# A nanobody interface with the mono-oxygenase ydhR

The target was the mono-oxygenase ydhR from Paracoccus: MQMIAHYTIRDEATFRAAFDADAEDRGLNGLSLLQLWREEATSIWALFSVSDAKAARAYLDGGARVFDSQAGVTARSHHFVETA

The starting nanobody, numbered sequentially rather than by an antibody scheme, was: QVQLQESGGGLVQAGGSLRLSCAASGSIYSIYTMGWYRQAPGKQRELVAAIKNGRVYFYANSVKGRFTISRDNAANTVYLQMNSLKPEDTAVYYCNVYVINRGGSYDEYWGQGTQVTVSS

Folding the sequences together gives this model.
């Protein structure tokens, strides 16, 4: 299982510093980064492998909102996906 | 309700030091993060340092090696030791706390802000 996330951000440098700092907490909740893409200066895409979907969903509804605020994320979407 | 009491700001010459403190009190089930933001005139508010799960979680690159965040868990108090201060550190500094409620929801609290002014 994988998850695709999109972030609208205020500032890439702040986002990247907070995103890198959050890696341990994401990993404890079953999200491991596979790819990070810049679409535009304020538009970031990420692909994660998902080892624990229940923990990942709980994190996205809880502690990830703290990350969003700390990283300057103004909008986030996420989609859990499987290989078709 | 959670209340935050900040102290320690002021005017200091470049190269000097200040120590900010922020005590959280009230009905606290669990603290998730404690940290410091700053906002200089005409700039966006930026995260300076944070503690998550009892460990130092974040330092902004501009303050690494000069600022140290610490927490007194018994007093629910977070500190920011600011050494080797530069004029660009001049800002209003805000304490920020996230608490986890019994139902698993998160609440955010902000201090009123304390001015730090570093003269050259």
């Amino acid at each position: 299982m994988q998850m695709i996330a999109h972030y609208t951000i205020r500032d890439e440098a702040t986002f990247r510093a907070a995103f890198d700092a959050d890696a341990e907490d994401r990993g404890l909740n079953g999200l491991s980064l596979l790819q990070l893409w810049r679409e535009e200066a304020t538009s970031i895409w990420a692909l994660f492998s998902v080892s624990d979907a229940k923990a990942a969903r709980a994190y996205l509804d809880g502690g990830a909102r703290v990350f969003d605020s700390q990283a300057g994320v103004t909008a986030r979407s996420h989609h859990f996906v499987e290989t078709a | 309700q959670v209340q935050l009491q900040e102290s320690g700001g002021g005017l200091v010459q470049a190269g000097g030091s200040l120590r900010l403190s922020c005590a959280a009190s009230g009905s606290i089930y669990s603290i998730y993060t404690m940290g410091w933001y700053r906002q200089a005139p005409g700039k966006q508010r930026e995260l300076v340092a944070a503690i998550k799960n009892g460990r130092v979680y974040f330092y902004a690159n501009s303050v690494k090696g000069r600022f140290t965040i610490s927490r007194d868990n018994a007093a629910n108090t977070v500190y920011l030791q600011m050494n080797s201060l530069k004029p660009e550190d001049t800002a209003v500094y805000y304490c920020n706390v996230y608490v986890i409620n019994r139902g698993g929801s998160y609440d955010e609290y902000w201090g009123q802000g304390t001015q730090v002014t570093v003269s050259s």

Every structure and binding outcome described here was computed, and none was measured.

## CDR2 at the acidic, alanine-rich helix

Predicted binding was essentially unchanged after the binder mutation Asn53Arg. Asn53 had only grazed target Asp25, whereas arginine formed a salt bridge with it. Meanwhile, binder Tyr57 left target Asp22 and hydrogen-bonded to Gln70, an exchange that may have offset the new bridge. The starting design remained the incumbent.

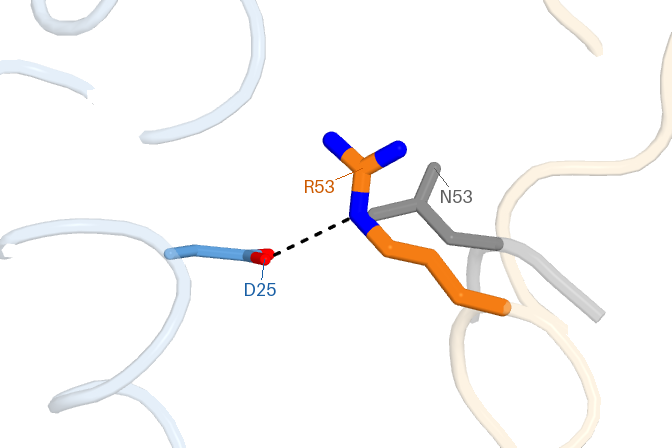
Asn53Arg beside target Asp25, with the old side chain in gray, the new in orange and the target in blue. Dashes in these pictures mark polar contacts in a single prediction; the description keeps to bonds found in a majority of the models.

Our calculations indicated that Phe58Leu was roughly neutral toward complex formation, and it was not kept. Phenylalanine had rested against target Ala17 and Ala18; leucine reached only Ala18, while binder Tyr106 gained a hydrogen bond to the backbone of target Gly63. The aromatic ring appeared dispensable.

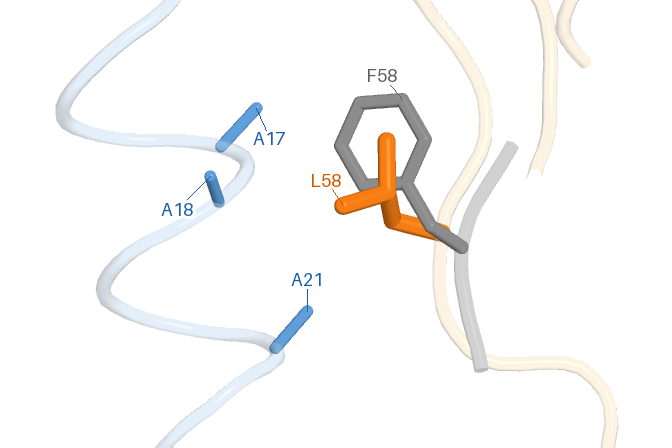
Phe58Leu with target Ala17, Ala18 and Ala21.

## Aromatic side chains and their neighbors across the CDRs

In the Thr33Gln/Tyr98Ile mutant, the modelled interaction was greatly weakened. Binder Tyr98 had lain against target Val66 and hydrogen-bonded to Ser69, while Thr33 had brushed target Val66 and Gln70. The mutant could not be placed reliably. Loss of the tyrosine, crowding by glutamine, or both could have been responsible.

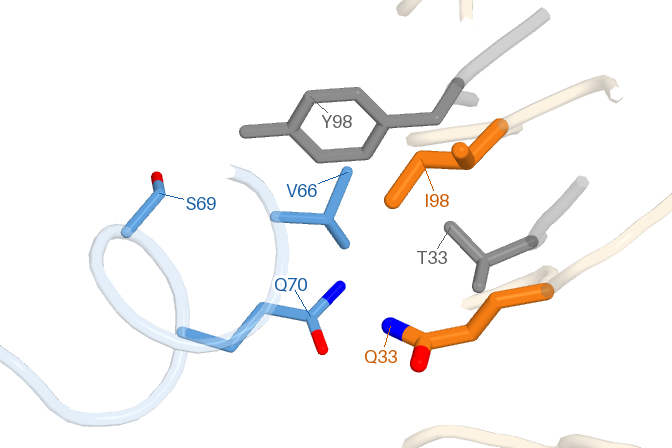
Thr33Gln and Tyr98Ile near target Val66, Ser69 and Gln70.

Our model suggested that Tyr32Phe with Tyr57Asn severely hindered recognition, leaving no dependable complex. Binder Tyr32 had contacted target Gly63 and Val66 and hydrogen-bonded to Asp25; Tyr57 had covered target Ala21 and Asp22, hydrogen-bonding to the latter. One mutation removed a hydroxyl and the other a ring, and their effects could not be separated.

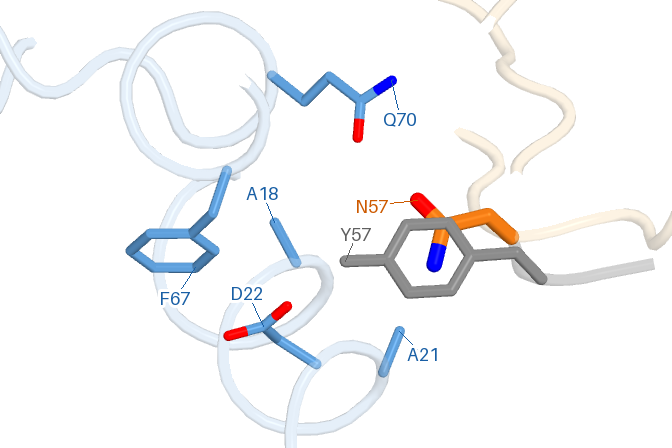
Tyr57Asn among target Ala18, Ala21, Asp22, Phe67 and Gln70.

The binder bearing Tyr57Ser alone was predicted to engage the target far less tightly than the incumbent. Its orientation was uncertain, but serine, despite its hydroxyl, was probably too short to cover target Ala21 or reach Asp22 as tyrosine had.

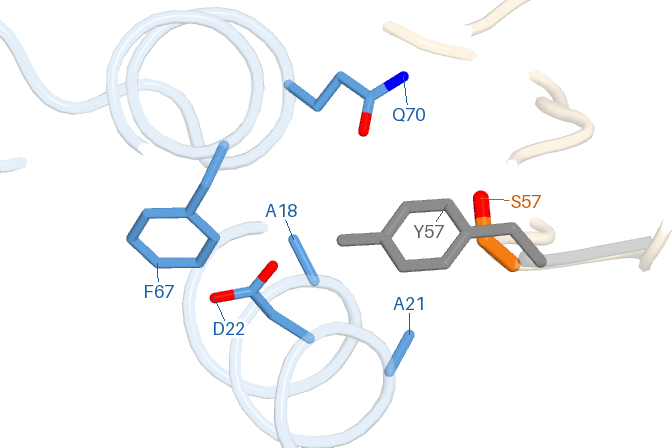
Tyr57Ser among target Ala18, Ala21, Asp22, Phe67 and Gln70.

Introducing Tyr98His and Glu108Met gave looser computed binding, with no trustworthy arrangement of the chains. Binder Glu108 had only skimmed target Ser69, so disturbance of the Tyr98 contacts with target Val66 and Ser69 was a plausible cause, although neither mutation was tested alone.

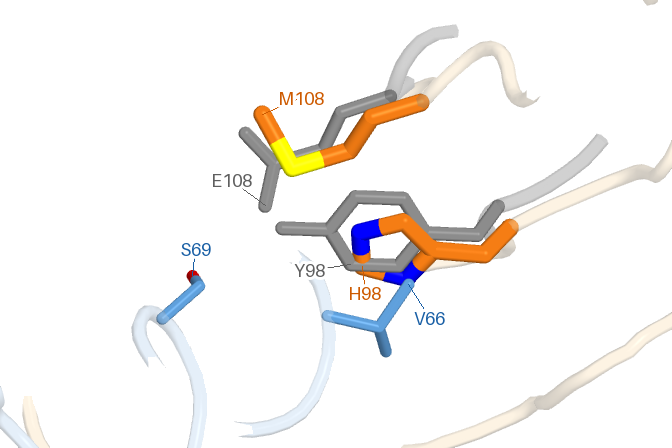
Tyr98His and Glu108Met beside target Val66 and Ser69.

Predicted binding improved after Asn53Arg was combined with Tyr98Trp, and this mutant became the incumbent. Arg53 again paired with target Asp25. Tryptophan gave up the hydrogen bond to target Ser69 but spread across Arg65, Val66 and Ser69, and the backbone of binder Tyr106 gained a hydrogen bond to Arg65. Since Asn53Arg alone had been neutral, the larger ring probably contributed, by itself or together with the arginine.

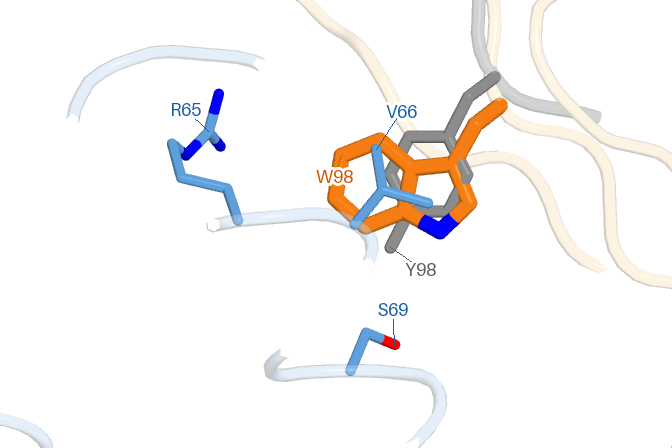
Tyr98Trp against target Arg65, Val66 and Ser69.

The calculations indicated that Trp98Phe disfavored complex formation relative to the new incumbent. Phenylalanine still met target Val66 and Ser69 but lost Arg65, suggesting that the reach of the indole mattered beyond aromatic character alone.

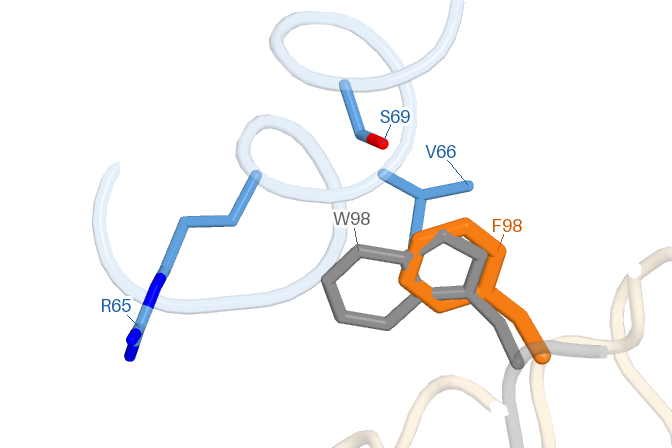
Trp98Phe against target Arg65, Val66 and Ser69.

## CDR1 and CDR2 around the aspartates and alanines

In the Tyr32Asn/Lys52Asn mutant, the predicted interaction was much weaker, and no well-defined complex emerged. Binder Lys52 had formed salt bridges with target Asp22 and Asp25, while Tyr32 had linked target Asp25 and Val66. Short, neutral asparagines presumably supplied neither the charge nor the reach, though the share of each mutation was unknown.

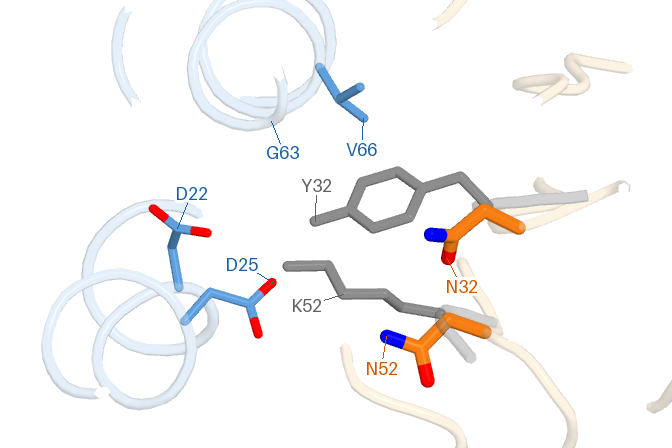
Tyr32Asn and Lys52Asn, laid onto the earlier design's pose, with target Asp22, Asp25, Gly63 and Val66.

According to the model, Tyr32Arg with Phe58Gln strongly hindered recognition. The original rings had lain against target Val66 and the Ala17–Ala18 pair, respectively, and Tyr32 had also hydrogen-bonded to target Asp25. The new contacts could not be established, but either polar replacement may have suited those nonpolar surfaces poorly.

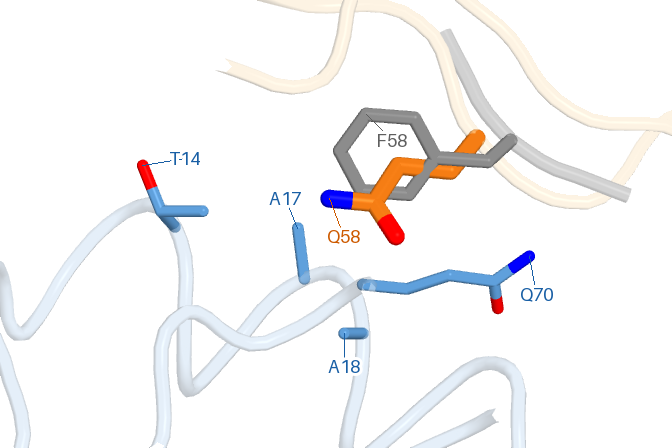
Phe58Gln near target Thr14, Ala17, Ala18 and Gln70.

The binder bearing Phe58Tyr was expected to hold the target about as tightly as the incumbent, which stayed in place. Tyrosine kept the contact with target Ala17 and lost that with Ala18, and its hydroxyl found no evident partner.

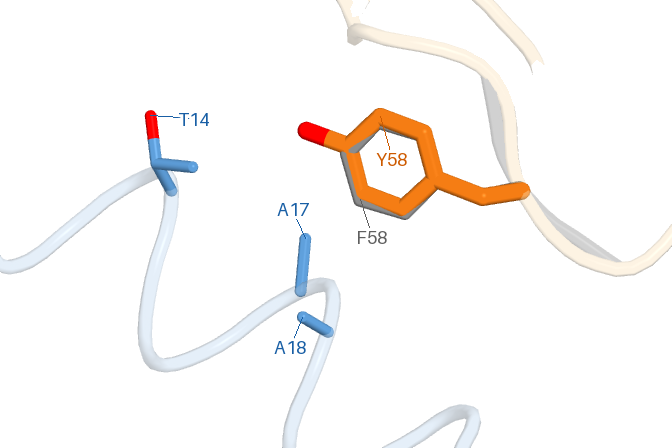
Phe58Tyr beside target Thr14, Ala17 and Ala18.

## The glycine patch and the acidic site

Introducing Tyr106Arg loosened computed binding. In this CDR3 position, arginine preserved the contacts with target Gly62 and Gly63 and the backbone hydrogen bond to Arg65, but no longer touched Val66. A flat ring probably fitted this exposed stretch of helix better, and a positive charge near target Arg65 may have added a penalty.

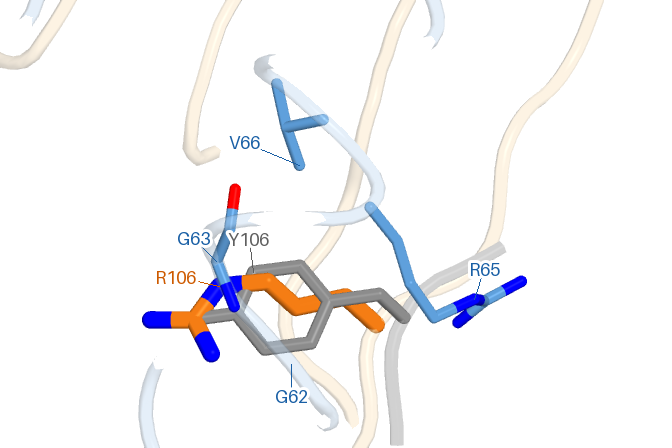
Tyr106Arg over target Gly62, Gly63, Arg65 and Val66.

Predicted binding was about the same after Arg53Lys in CDR2. Lysine maintained the salt bridge to target Asp25, suggesting that either cation could serve. The incumbent kept its arginine.

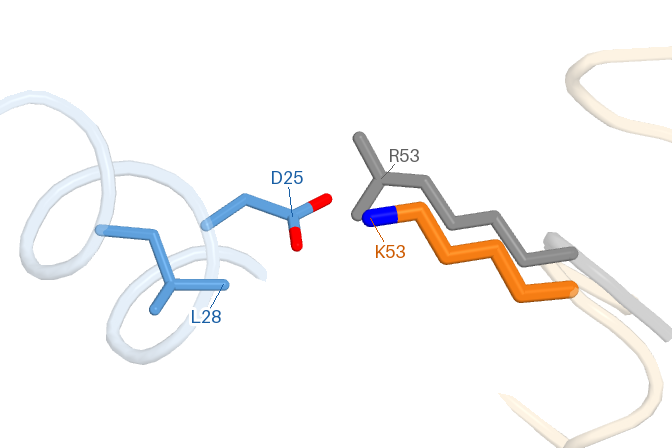
Arg53Lys with target Asp25 and Leu28.

## The alanine patch and the Ser69 region

Our calculations indicated that Phe58Ile favored complex formation, and the mutation was carried forward. Isoleucine contacted target Ala17 and Ala21 instead of Ala17 and Ala18. Binder Tyr37, in the framework, gained hydrogen bonds to target Ser69 and to the backbones of Ser69 and Gln70. In exchange, binder Tyr57 lost target Ala21, while Trp98 lost its packing against target Ser69 and Glu108 its hydrogen bond to it. Leucine had been neutral in the starting design, so the β-branched shape may have helped the nanobody settle differently.

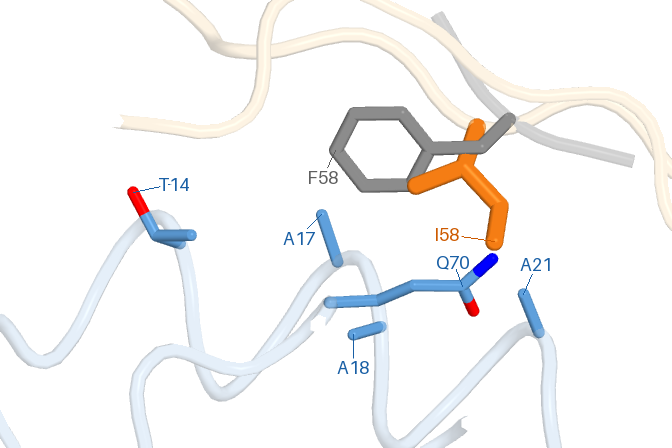
Phe58Ile among target Thr14, Ala17, Ala18, Ala21 and Gln70.

In the Glu108Asp mutant, the modelled interaction was preserved, and the incumbent stood. Glutamate by then made only glancing contact with target Ser69, and the shorter aspartate made none that persisted, consistent with a peripheral position.

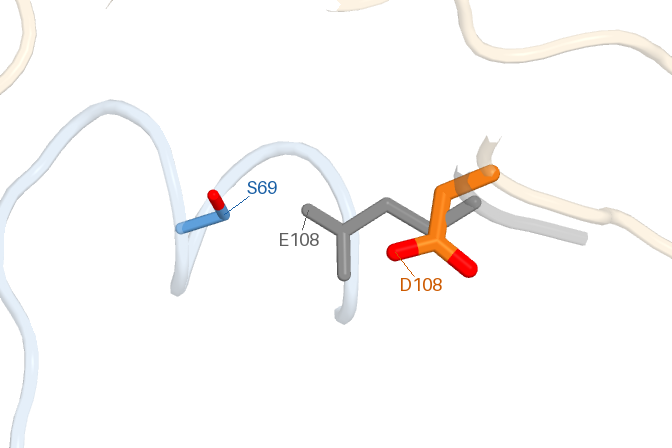
Glu108Asp near target Ser69.

## Polar contacts at Asp25 and Gln70

Our model suggested that Arg53Val hindered recognition. The salt bridge to target Asp25 disappeared, and valine found no lasting contact. Because asparagine had matched arginine in the starting design, charge may not have been the whole explanation; a branched, nonpolar side chain may also have been ill suited to this acidic site.

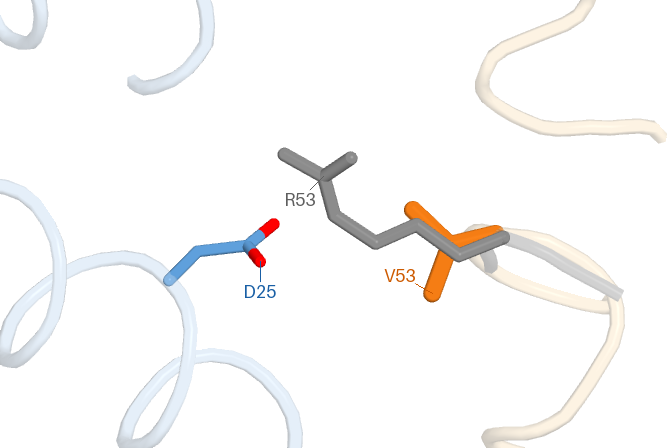
Arg53Val beside target Asp25.

The binder bearing Thr33Ser was predicted to engage the target more tightly than the incumbent, and replaced it. In CDR1, threonine had leaned on target Val66, whereas serine hydrogen-bonded to Gln70. Binder Arg53 also gained a salt bridge to target Glu24. Removing the methyl group may have freed the hydroxyl to turn toward its partner.

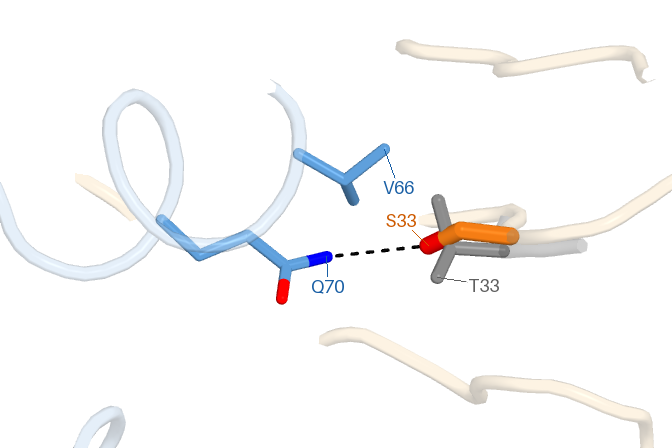
Thr33Ser with target Val66 and Gln70.

## The interface as a whole

The best design carried Thr33Ser, Asn53Arg, Phe58Ile and Tyr98Trp, and was predicted to bind far better than the starting nanobody: QVQLQESGGGLVQAGGSLRLSCAASGSIYSIYSMGWYRQAPGKQRELVAAIKRGRVYIYANSVKGRFTISRDNAANTVYLQMNSLKPEDTAVYYCNVWVINRGGSYDEYWGQGTQVTVSS

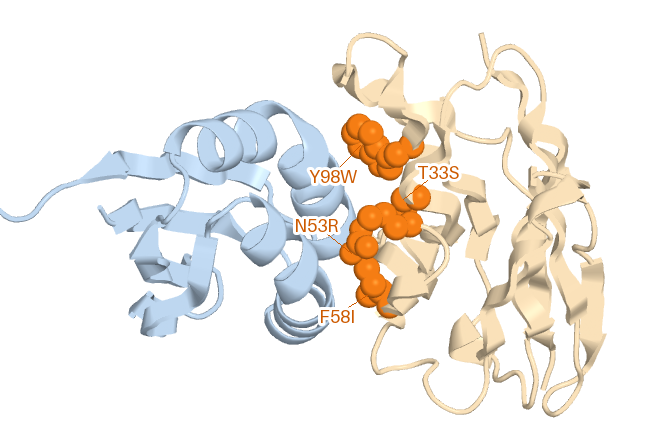
The final complex, with the target in pale blue, the binder in pale orange and side chains that differ from the start as orange spheres.

Opposite the target's acidic Asp22, Glu24 and Asp25, the predictions favored cations: binder Lys52, arginine or lysine at 53, and Arg55, which was never varied. Binder Tyr32 joined this site to target Val66, although it was only ever mutated alongside another residue.

Along target Gly62 to Val66, they favored broad aromatic side chains, namely binder Trp98 and Tyr106. The target's alanine patch was best served by isoleucine at binder position 58, and its Ser69 and Gln70 by hydrogen bonds from binder Ser33 and the unvaried Tyr37.

The predictions argued against a smaller ring at binder position 98, arginine at 106, valine at 53, and paired mutations that removed Tyr32. They also disfavored shrinking Tyr57 to serine, which was very costly in the starting design, even though that tyrosine was not among the final contacts.